Editing a nanobody against a bacterial ribonuclease P protein

The target is the ribonuclease P protein component from a Bacteroidales bacterium: MDLSYPKSVRLHLRKDLEDLFTGENVFYNSLFKVYYRKTEDIGYSRFAVTVPKKNFKRAVHRNLLKRRVKESIRLNRSFLPEGRNFDFLLVYRVNEINNYAQIEAMVRNVFKCSKLLEK

The starting nanobody, numbered sequentially along its chain, is: EVQLVESGGGTVQPGGSLRLSCEVSGTTVSRAVVGWDRQAPGKQRELVATIFINGRTNYADSVKGRFAISRDKDKNTVYLEMNNLKPEDTAVYYCDVLRRIGGGRELDKSWGQGTQVTVSS

A model of the two together, with the target as the first chain:
Amino acid sequence: MDLSYPKSVRLHLRKDLEDLFTGENVFYNSLFKVYYRKTEDIGYSRFAVTVPKKNFKRAVHRNLLKRRVKESIRLNRSFLPEGRNFDFLLVYRVNEINNYAQIEAMVRNVFKCSKLLEK
Amino acid sequence: EVQLVESGGGTVQPGGSLRLSCEVSGTTVSRAVVGWDRQAPGKQRELVATIFINGRTNYADSVKGRFAISRDKDKNTVYLEMNNLKPEDTAVYYCDVLRRIGGGRELDKSWGQGTQVTVSS
């Protein structure tokens, strides 16, 4: 299975992010607040990750966490429900630097969330 | 810098009502996703209510039908009307804003210091 990010989000991010802002879908787990919307069937889901500046003043820490989250997403997309594509925003909601295994567990939890099966 | 100041908390009896306010500066509430979260002592912060830029709302199941989120563009303020309050609603309530930054290519989230709501029998 292709584990890369298929396209740069930057070229379409303004429109796709604005579409997220018109959604109605939000949930939490222990590490993430997740905003999402269903998308057209394009064969894959798209992701944005933010680490709030309020919790992490130094860019090196924010970038470390973003890399861990993005790598977890890349390696675990197969846990998403079949036949459904989404645009996701994952907001890292805690003020601690969690290790990769902790982050990966919660990314899998996002992908297995029963709310993703609702209509 | 975005600043959020929550107010309107207090102590009420079960079944009572409160209205929380959140004054926002440094960003425009009508162009952001805004909401309320809460955190009870010893518990993790949880979702309460969200209002999206198109006016659609999302509520936690535990508050549906009792709480109503709204915003006032002219005052740049977000509200939470809380009715039929229960002891389990006791928490610090935080207003938050999710906004675009970096020319619209990035997102950031900010929140205030919170306001205490206590529902005691």

Every structure here is a computed model of target and binder together, and every outcome is a prediction drawn from those models rather than a measurement.

What happens when the starting design, our first baseline, receives R56T/L98P/R105V/K109R? The predicted effect is strongly negative. In the baseline, CDR2 residue Arg56 rests against the target's Glu24. In CDR3, Leu98 nestles among the target's Phe21, Tyr35 and Leu89, Arg105 grazes its Leu13 and Leu17, and Lys109 lies by its Lys33 and Val91. The mutant cannot be placed reliably, so its contacts are unknown. Proline at 98 is a plausible culprit, since it shortens a hydrophobic side chain and constrains the backbone, but the edits cannot be separated.

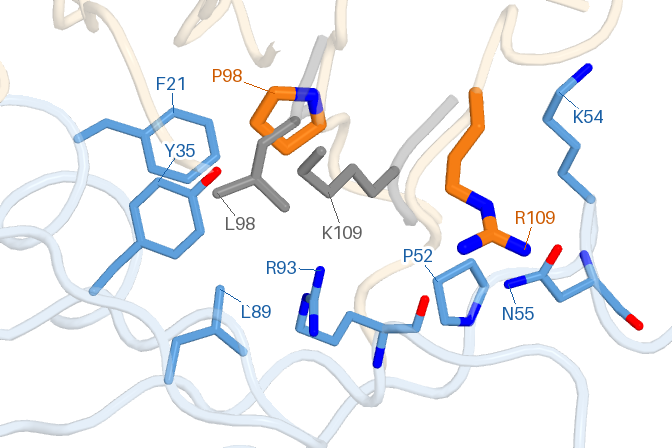
K109R and L98P laid onto the earlier pose near the target's Phe21, Tyr35 and Leu89, with old side chains in gray, new ones in orange and target residues in blue. Here and below, any dashes link polar atoms that lie close in one sampled model; the description keeps to bonds found in a majority of the models.

How does T57V, in CDR2, compare with the baseline? It is predicted to be harmless, with no clear gain. Neither threonine nor the similarly shaped valine keeps a steady contact with the target, which probably explains the indifference. The baseline stays.

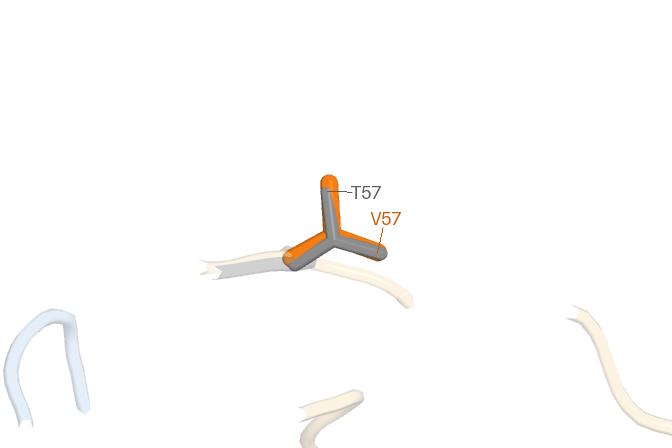
T57V, with no target residue near enough to be drawn.

What does R56L/T57M/L107R/K109R do? This mutant ranks far lower, and no dependable complex emerges. The most suggestive edit is in CDR3, where Leu107 lies against the target's Leu17, Phe21 and Leu89 while its backbone hydrogen-bonds to the target's Thr50. A long, charged arginine seems ill suited to those greasy neighbors, though the other edits may share the blame.

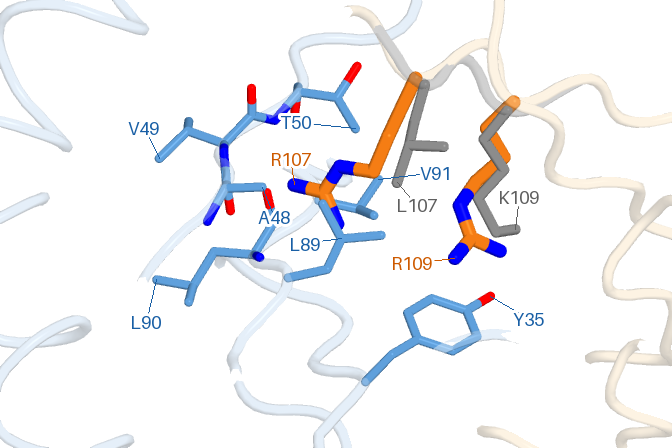
L107R and K109R laid onto the earlier pose near the target's Tyr35, Thr50, Leu89 and Val91.

What is the effect of R100I, in CDR3? The edit is predicted to be very harmful. Arg100 stretches along a target helix, touching Arg14 and Phe21, hydrogen-bonding to the backbone of Arg14 and forming a salt bridge with Glu18. The mutant has no trustworthy placement to inspect, but a short, branched isoleucine presumably offers neither that reach nor those polar bonds.

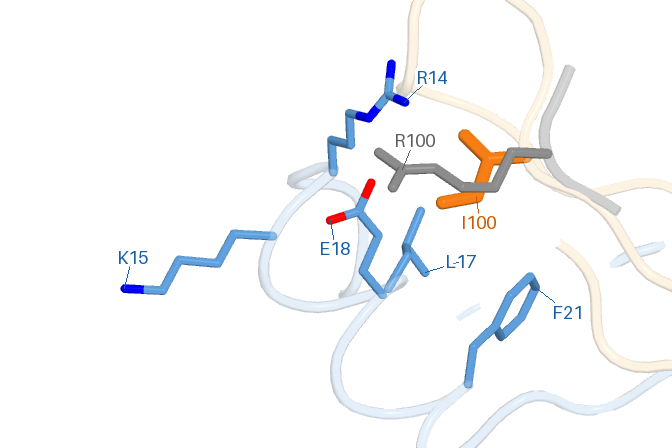
R100I beside the target's Arg14, Leu17, Glu18 and Phe21.

How does L98Y fare on its own? By the model, the mutant is far less likely to bind, and its position on the target is uncertain. The binder's Leu98 sits among the target's Phe21, Tyr35 and Leu89. Tyrosine brings a bigger, rigid ring and a hydroxyl, which this hydrophobic spot may have no room for.

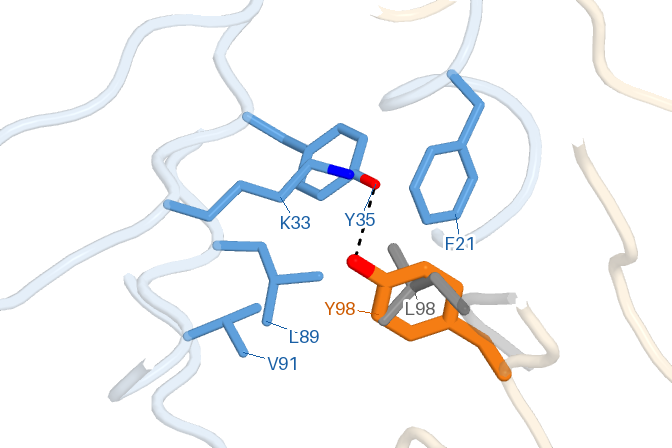
L98Y among the target's Phe21, Tyr35 and Leu89.

What follows from L107T? The predicted effect is positive. Thr107 gives up leucine's contact with the target's Leu17, but still touches its Phe21 and Leu89 and keeps the backbone hydrogen bond to its Thr50. It also adds a side-chain hydrogen bond to that same residue. Threonine, with both a methyl and a hydroxyl, seems to suit this border between greasy and polar surface. Elsewhere, the binder's Arg100 now reaches the target's Leu17, and its Asn58 meets the target's Val26. This mutant becomes the baseline.

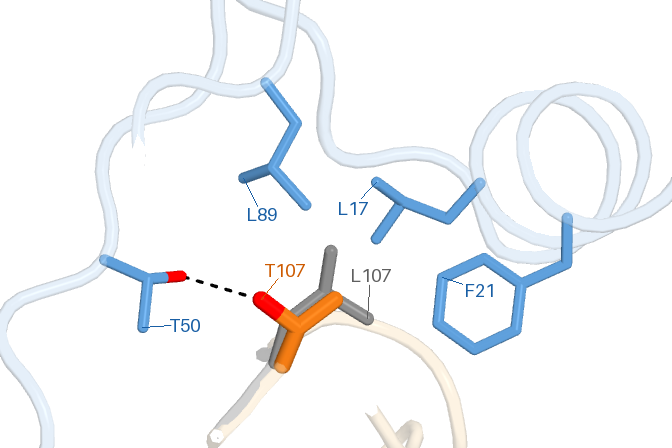
L107T with the target's Leu17, Phe21, Thr50 and Leu89.

Where does R100F stand against this baseline? It ranks lower and is not kept. Phe100 covers the same target residues as the arginine, Leu17, Glu18 and Phe21, but cannot form the salt bridge with Glu18. That loss may be the cost in this setting. Unlike isoleucine, the ring still allows a well-defined complex, perhaps because it spans more of the helix.

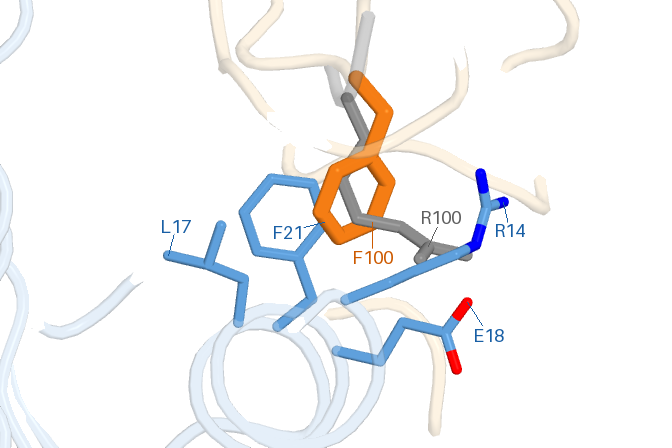
R100F against the target's Arg14, Leu17, Glu18 and Phe21.

What comes of F52W, in CDR2? The edit is computed to be favorable. In the baseline, Phe52 touches the target's Phe21, Gly23, Val26 and Tyr35. Trp52 keeps these and extends to Thr22 and Asn25, so the broader ring probably fills more of the surface where the target's helix gives way to a strand. Framework contacts also shift, with the binder's Asp37 and Arg45 engaging the target's Tyr28 in place of its Glu46 and Leu47. The baseline now carries F52W/L107T.

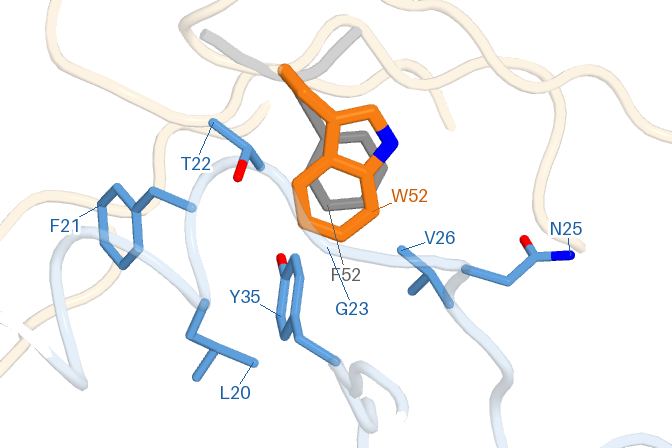
F52W near the target's Phe21, Thr22, Gly23, Asn25, Val26 and Tyr35.

How does R31K/G104A/T107S/S110E turn out? It is predicted to be harmful. Position 31 in CDR1 and position 110 in CDR3 only skim the target, before and after. Ala104 meets the target's Arg14, while the binder's Gly103 loses its backbone hydrogen bond to that residue. Ser107 keeps the hydrogen bonds to the target's Thr50 but, lacking a methyl, no longer touches its Phe21 or Leu89. Either loss could contribute, and this mutant does not tell them apart.

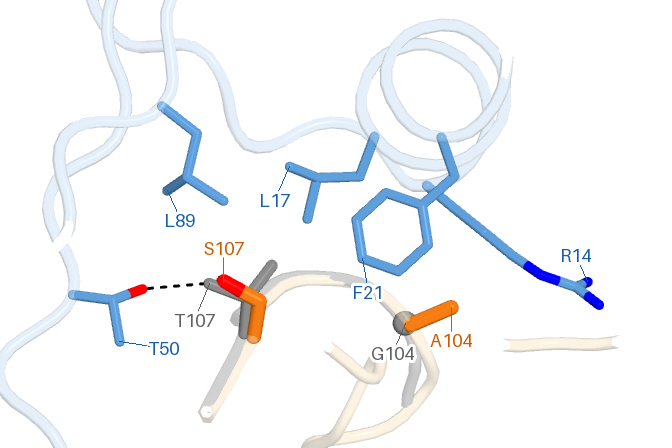
T107S and G104A near the target's Arg14, Phe21, Thr50 and Leu89.

What about T107N alone? The mutant is less likely to bind, by the model. Asn107 still touches the target's Phe21 and Leu89 but makes neither hydrogen bond to its Thr50, and the binder's Arg56 lets go of the target's Glu24. Being polar is apparently not enough. Set beside the serine mutant, this suggests that threonine's value lies in supplying hydrophobic contact and a well-placed hydroxyl together.

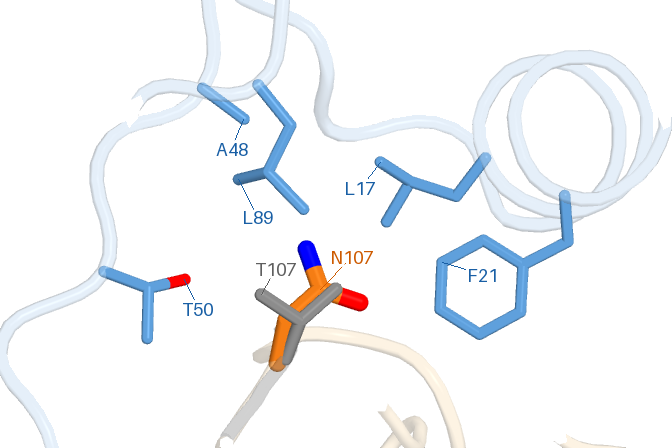
T107N with the target's Phe21, Thr50 and Leu89.

What does the model make of V33W, in CDR1? It ranks the mutant far lower and finds no convincing arrangement of the two proteins. The binder's Val33 touches the target's Phe21 and Tyr35, as do its Trp52 and Leu98. Another large ring in that shared space would probably crowd its neighbors.

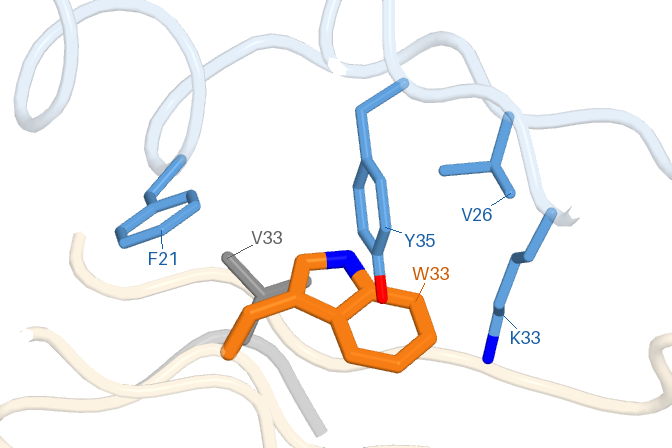
V33W near the target's Phe21, Val26, Lys33 and Tyr35.

How does G104W, in CDR3, affect the design? The predicted effect is negative. Gly104 only brushes the target's Arg14 and Leu17, whereas Trp104 lies against its Leu13 and Leu17. However, the binder's Gly103 loses its hydrogen bond to the target's Arg14, and Thr107 parts from the target's Leu89. The Gly103 bond also disappeared in the mutant containing Ala104, so the loop may need glycine here to hold its shape.

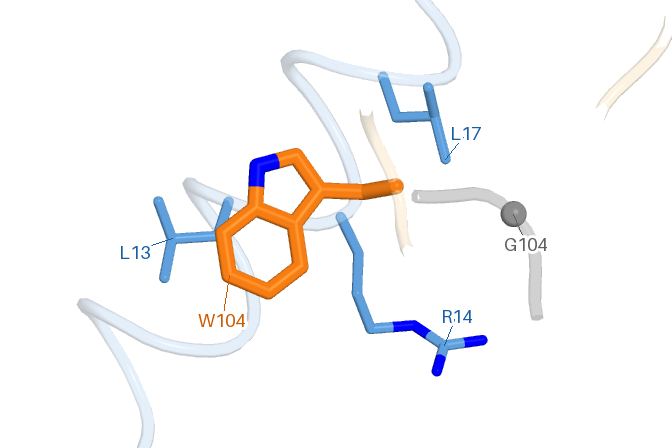
G104W beside the target's Leu13, Arg14 and Leu17.

What happens when L98Y is tried on the present baseline? It is computed to be strongly unfavorable, again without a reliable complex. The edits at 52 and 107 do not rescue it, consistent with a tight space for the binder's residue 98 among the target's Phe21, Tyr35 and Leu89.

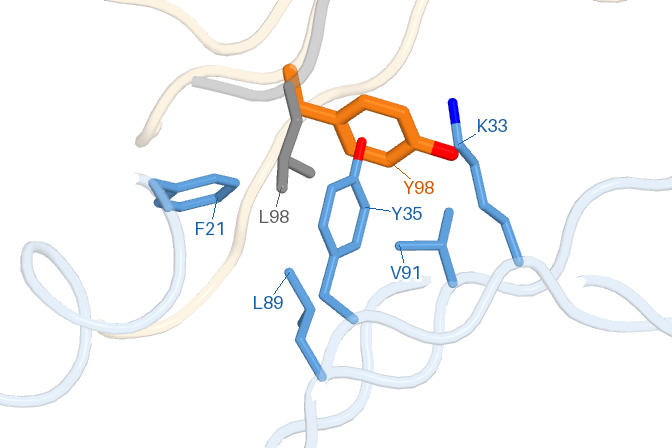
L98Y with the target's Phe21, Lys33, Tyr35, Leu89 and Val91.

And what of L98G? This mutant also ranks far lower, and cannot be positioned with any certainty. Glycine removes the side chain that met the target's Phe21, Tyr35 and Leu89, probably leaving a cavity and a looser backbone. With both larger and smaller replacements faring badly, the site appears to want something of leucine's size and shape.

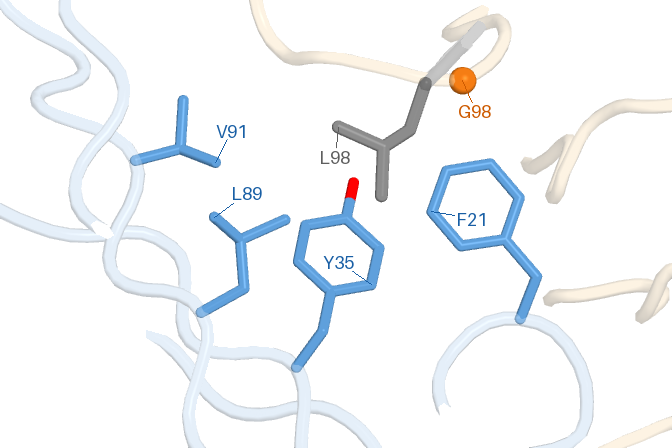
L98G laid onto the earlier pose near the target's Phe21, Tyr35, Leu89 and Val91.

What is the outcome of E106F, in CDR3? The edit is predicted to be very harmful. Glu106 makes only glancing contact with the target's Leu17, and the mutant yields no settled complex, so the contacts do not explain the result. A residue can evidently matter while hardly touching the target, perhaps through the conformation of its loop.

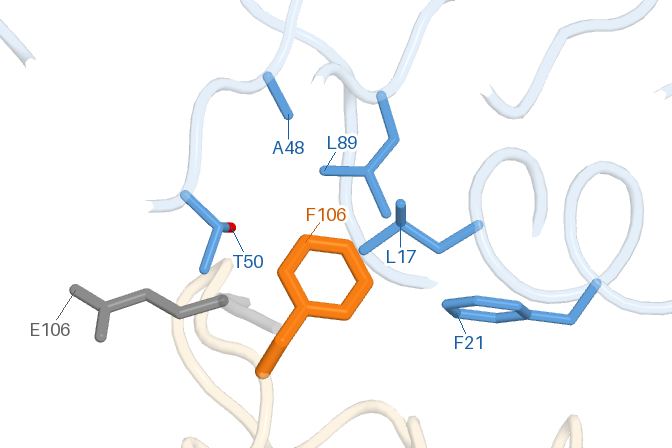
E106F near the target's Leu17, Phe21, Thr50 and Leu89.

How does R105K compare? Its predicted effect is about neutral. The binder's Arg105 leans on the target's Arg14, while Lys105 only grazes the target's His12, Arg14 and Leu17. The charge is conserved, and the lost contact seems to be worth little. The baseline is unchanged.

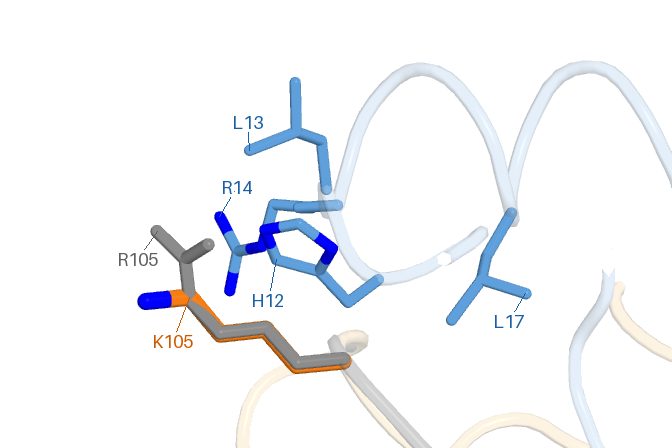
R105K near the target's His12, Arg14 and Leu17.

What does W52S do? By the model, it makes binding far less likely. Ser52 touches the target's Thr22 and hydrogen-bonds to its backbone, but abandons the ring's contacts with Phe21, Gly23, Asn25, Val26 and Tyr35. The binder's Arg56 also loses its hydrogen bonds to the target's backbone. The order of tryptophan, then phenylalanine, then serine suggests that this position rewards broad coverage, which a small polar group cannot replace.

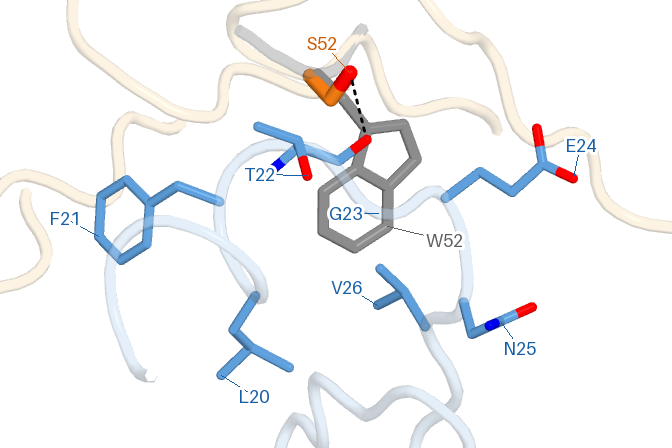
W52S near the target's Phe21, Thr22, Gly23, Asn25 and Val26.

What results from I53T/R100F/R105P/K109F? The combination is predicted to be helpful, and it becomes the baseline. In CDR2, Thr53 keeps isoleucine's backbone pairing with the target's Phe21 and adds a side-chain hydrogen bond to that residue's backbone, while losing touch with Thr22. Phe100 lies along the target's Arg14, Leu17, Glu18 and Phe21. Pro105 meets the target's His12, and the binder's Gly102 and Gly104 gain backbone hydrogen bonds to the target's Arg14, although Thr107 loses its backbone bond to the target's Thr50. Lys109, which touched the target's Val91 and sat near the like charge of its Lys33, gives way to a ring contacting Lys33, Tyr35, Pro52, Val91 and Arg93.

Shedding positive charge beside the target's Arg14 and Lys33 may ease repulsion, and proline may steady the loop, but no single edit can be credited. R100F ranked lower when tried alone on an earlier baseline, so it either behaves differently here or is outweighed by its companions.

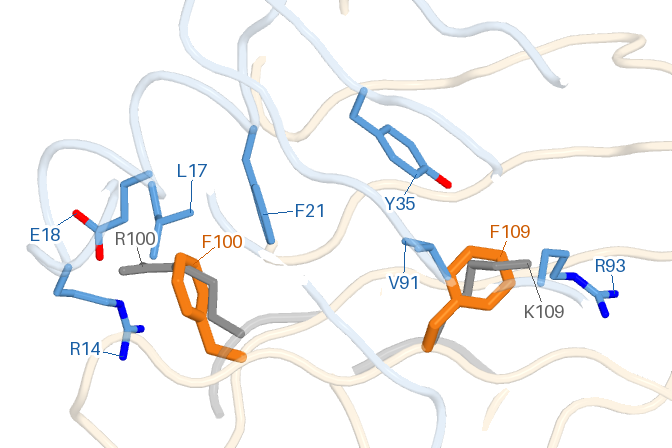
K109F and R100F with the target's Arg14, Leu17, Glu18, Phe21, Tyr35, Val91 and Arg93.

What changes with F109L? The mutant ranks about level with the baseline, which keeps Phe109. Of the ring's partners on the target, Leu109 retains only Val91, while the binder's Thr107 and Trp111 regain backbone hydrogen bonds to the target's Thr50 and Lys54, respectively. Those bonds may compensate, or an uncharged hydrophobic residue may be all this position needs.

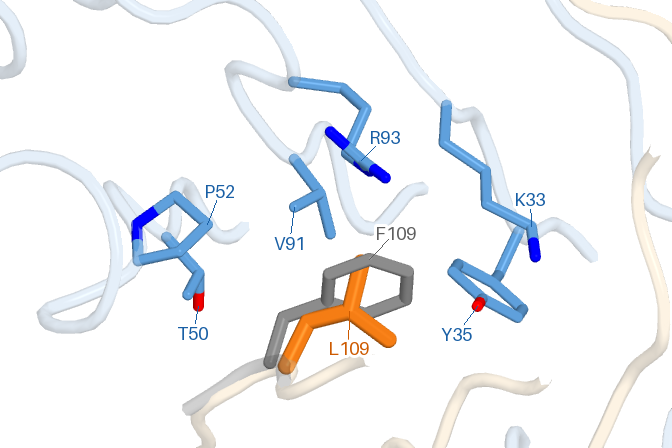
F109L near the target's Lys33, Tyr35, Pro52, Val91 and Arg93.

The best design overall carries F52W/I53T/R100F/R105P/L107T/K109F. It ranks far higher than the start, and its interface is modeled with confidence. Its sequence is: EVQLVESGGGTVQPGGSLRLSCEVSGTTVSRAVVGWDRQAPGKQRELVATIWTNGRTNYADSVKGRFAISRDKDKNTVYLEMNNLKPEDTAVYYCDVLRFIGGGPETDFSWGQGTQVTVSS

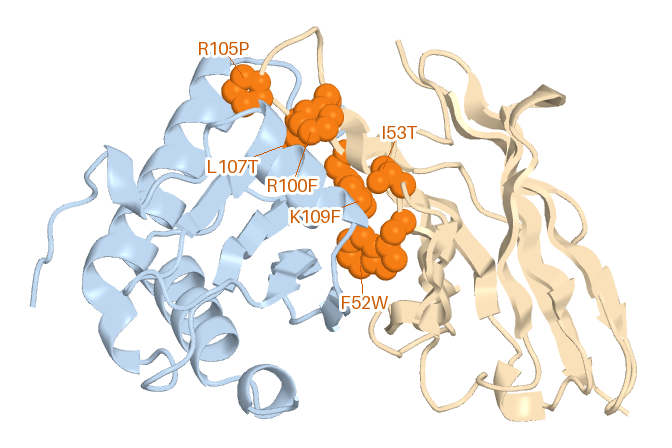
The whole final complex, with the target in pale blue, the binder in pale orange and the side chains that differ from the start as orange spheres.

The predictions favor a binder that fits closely around the target's Phe21 and the neighboring Val26, Tyr35 and Leu89. On the binder, that means a broad aromatic residue at 52, leucine at 98, a compact valine at 33, and threonine at 107, where it can touch the hydrophobic patch and hydrogen-bond to the target's Thr50. Position 100 appears to need enough reach to lie along the target's helix, whether from arginine or, in the final combination, phenylalanine. The glycines at 102 to 104 bond through their backbones to the target's Arg14, and phenylalanine or leucine serves about equally at 109. Thr53 and Pro105 are supported only as part of a set. The binder's Asp37 and Asp96, which form salt bridges with the target's Lys33, were never edited, so their importance is untested.

The predictions argue against added bulk at 33, 98 or 104, a tiny side chain at 52 or 98, isoleucine at 100, asparagine at 107, and phenylalanine in place of Glu106. Above all, they favor side chains sized to the space available, since new contacts did not pay when established ones were lost along the way.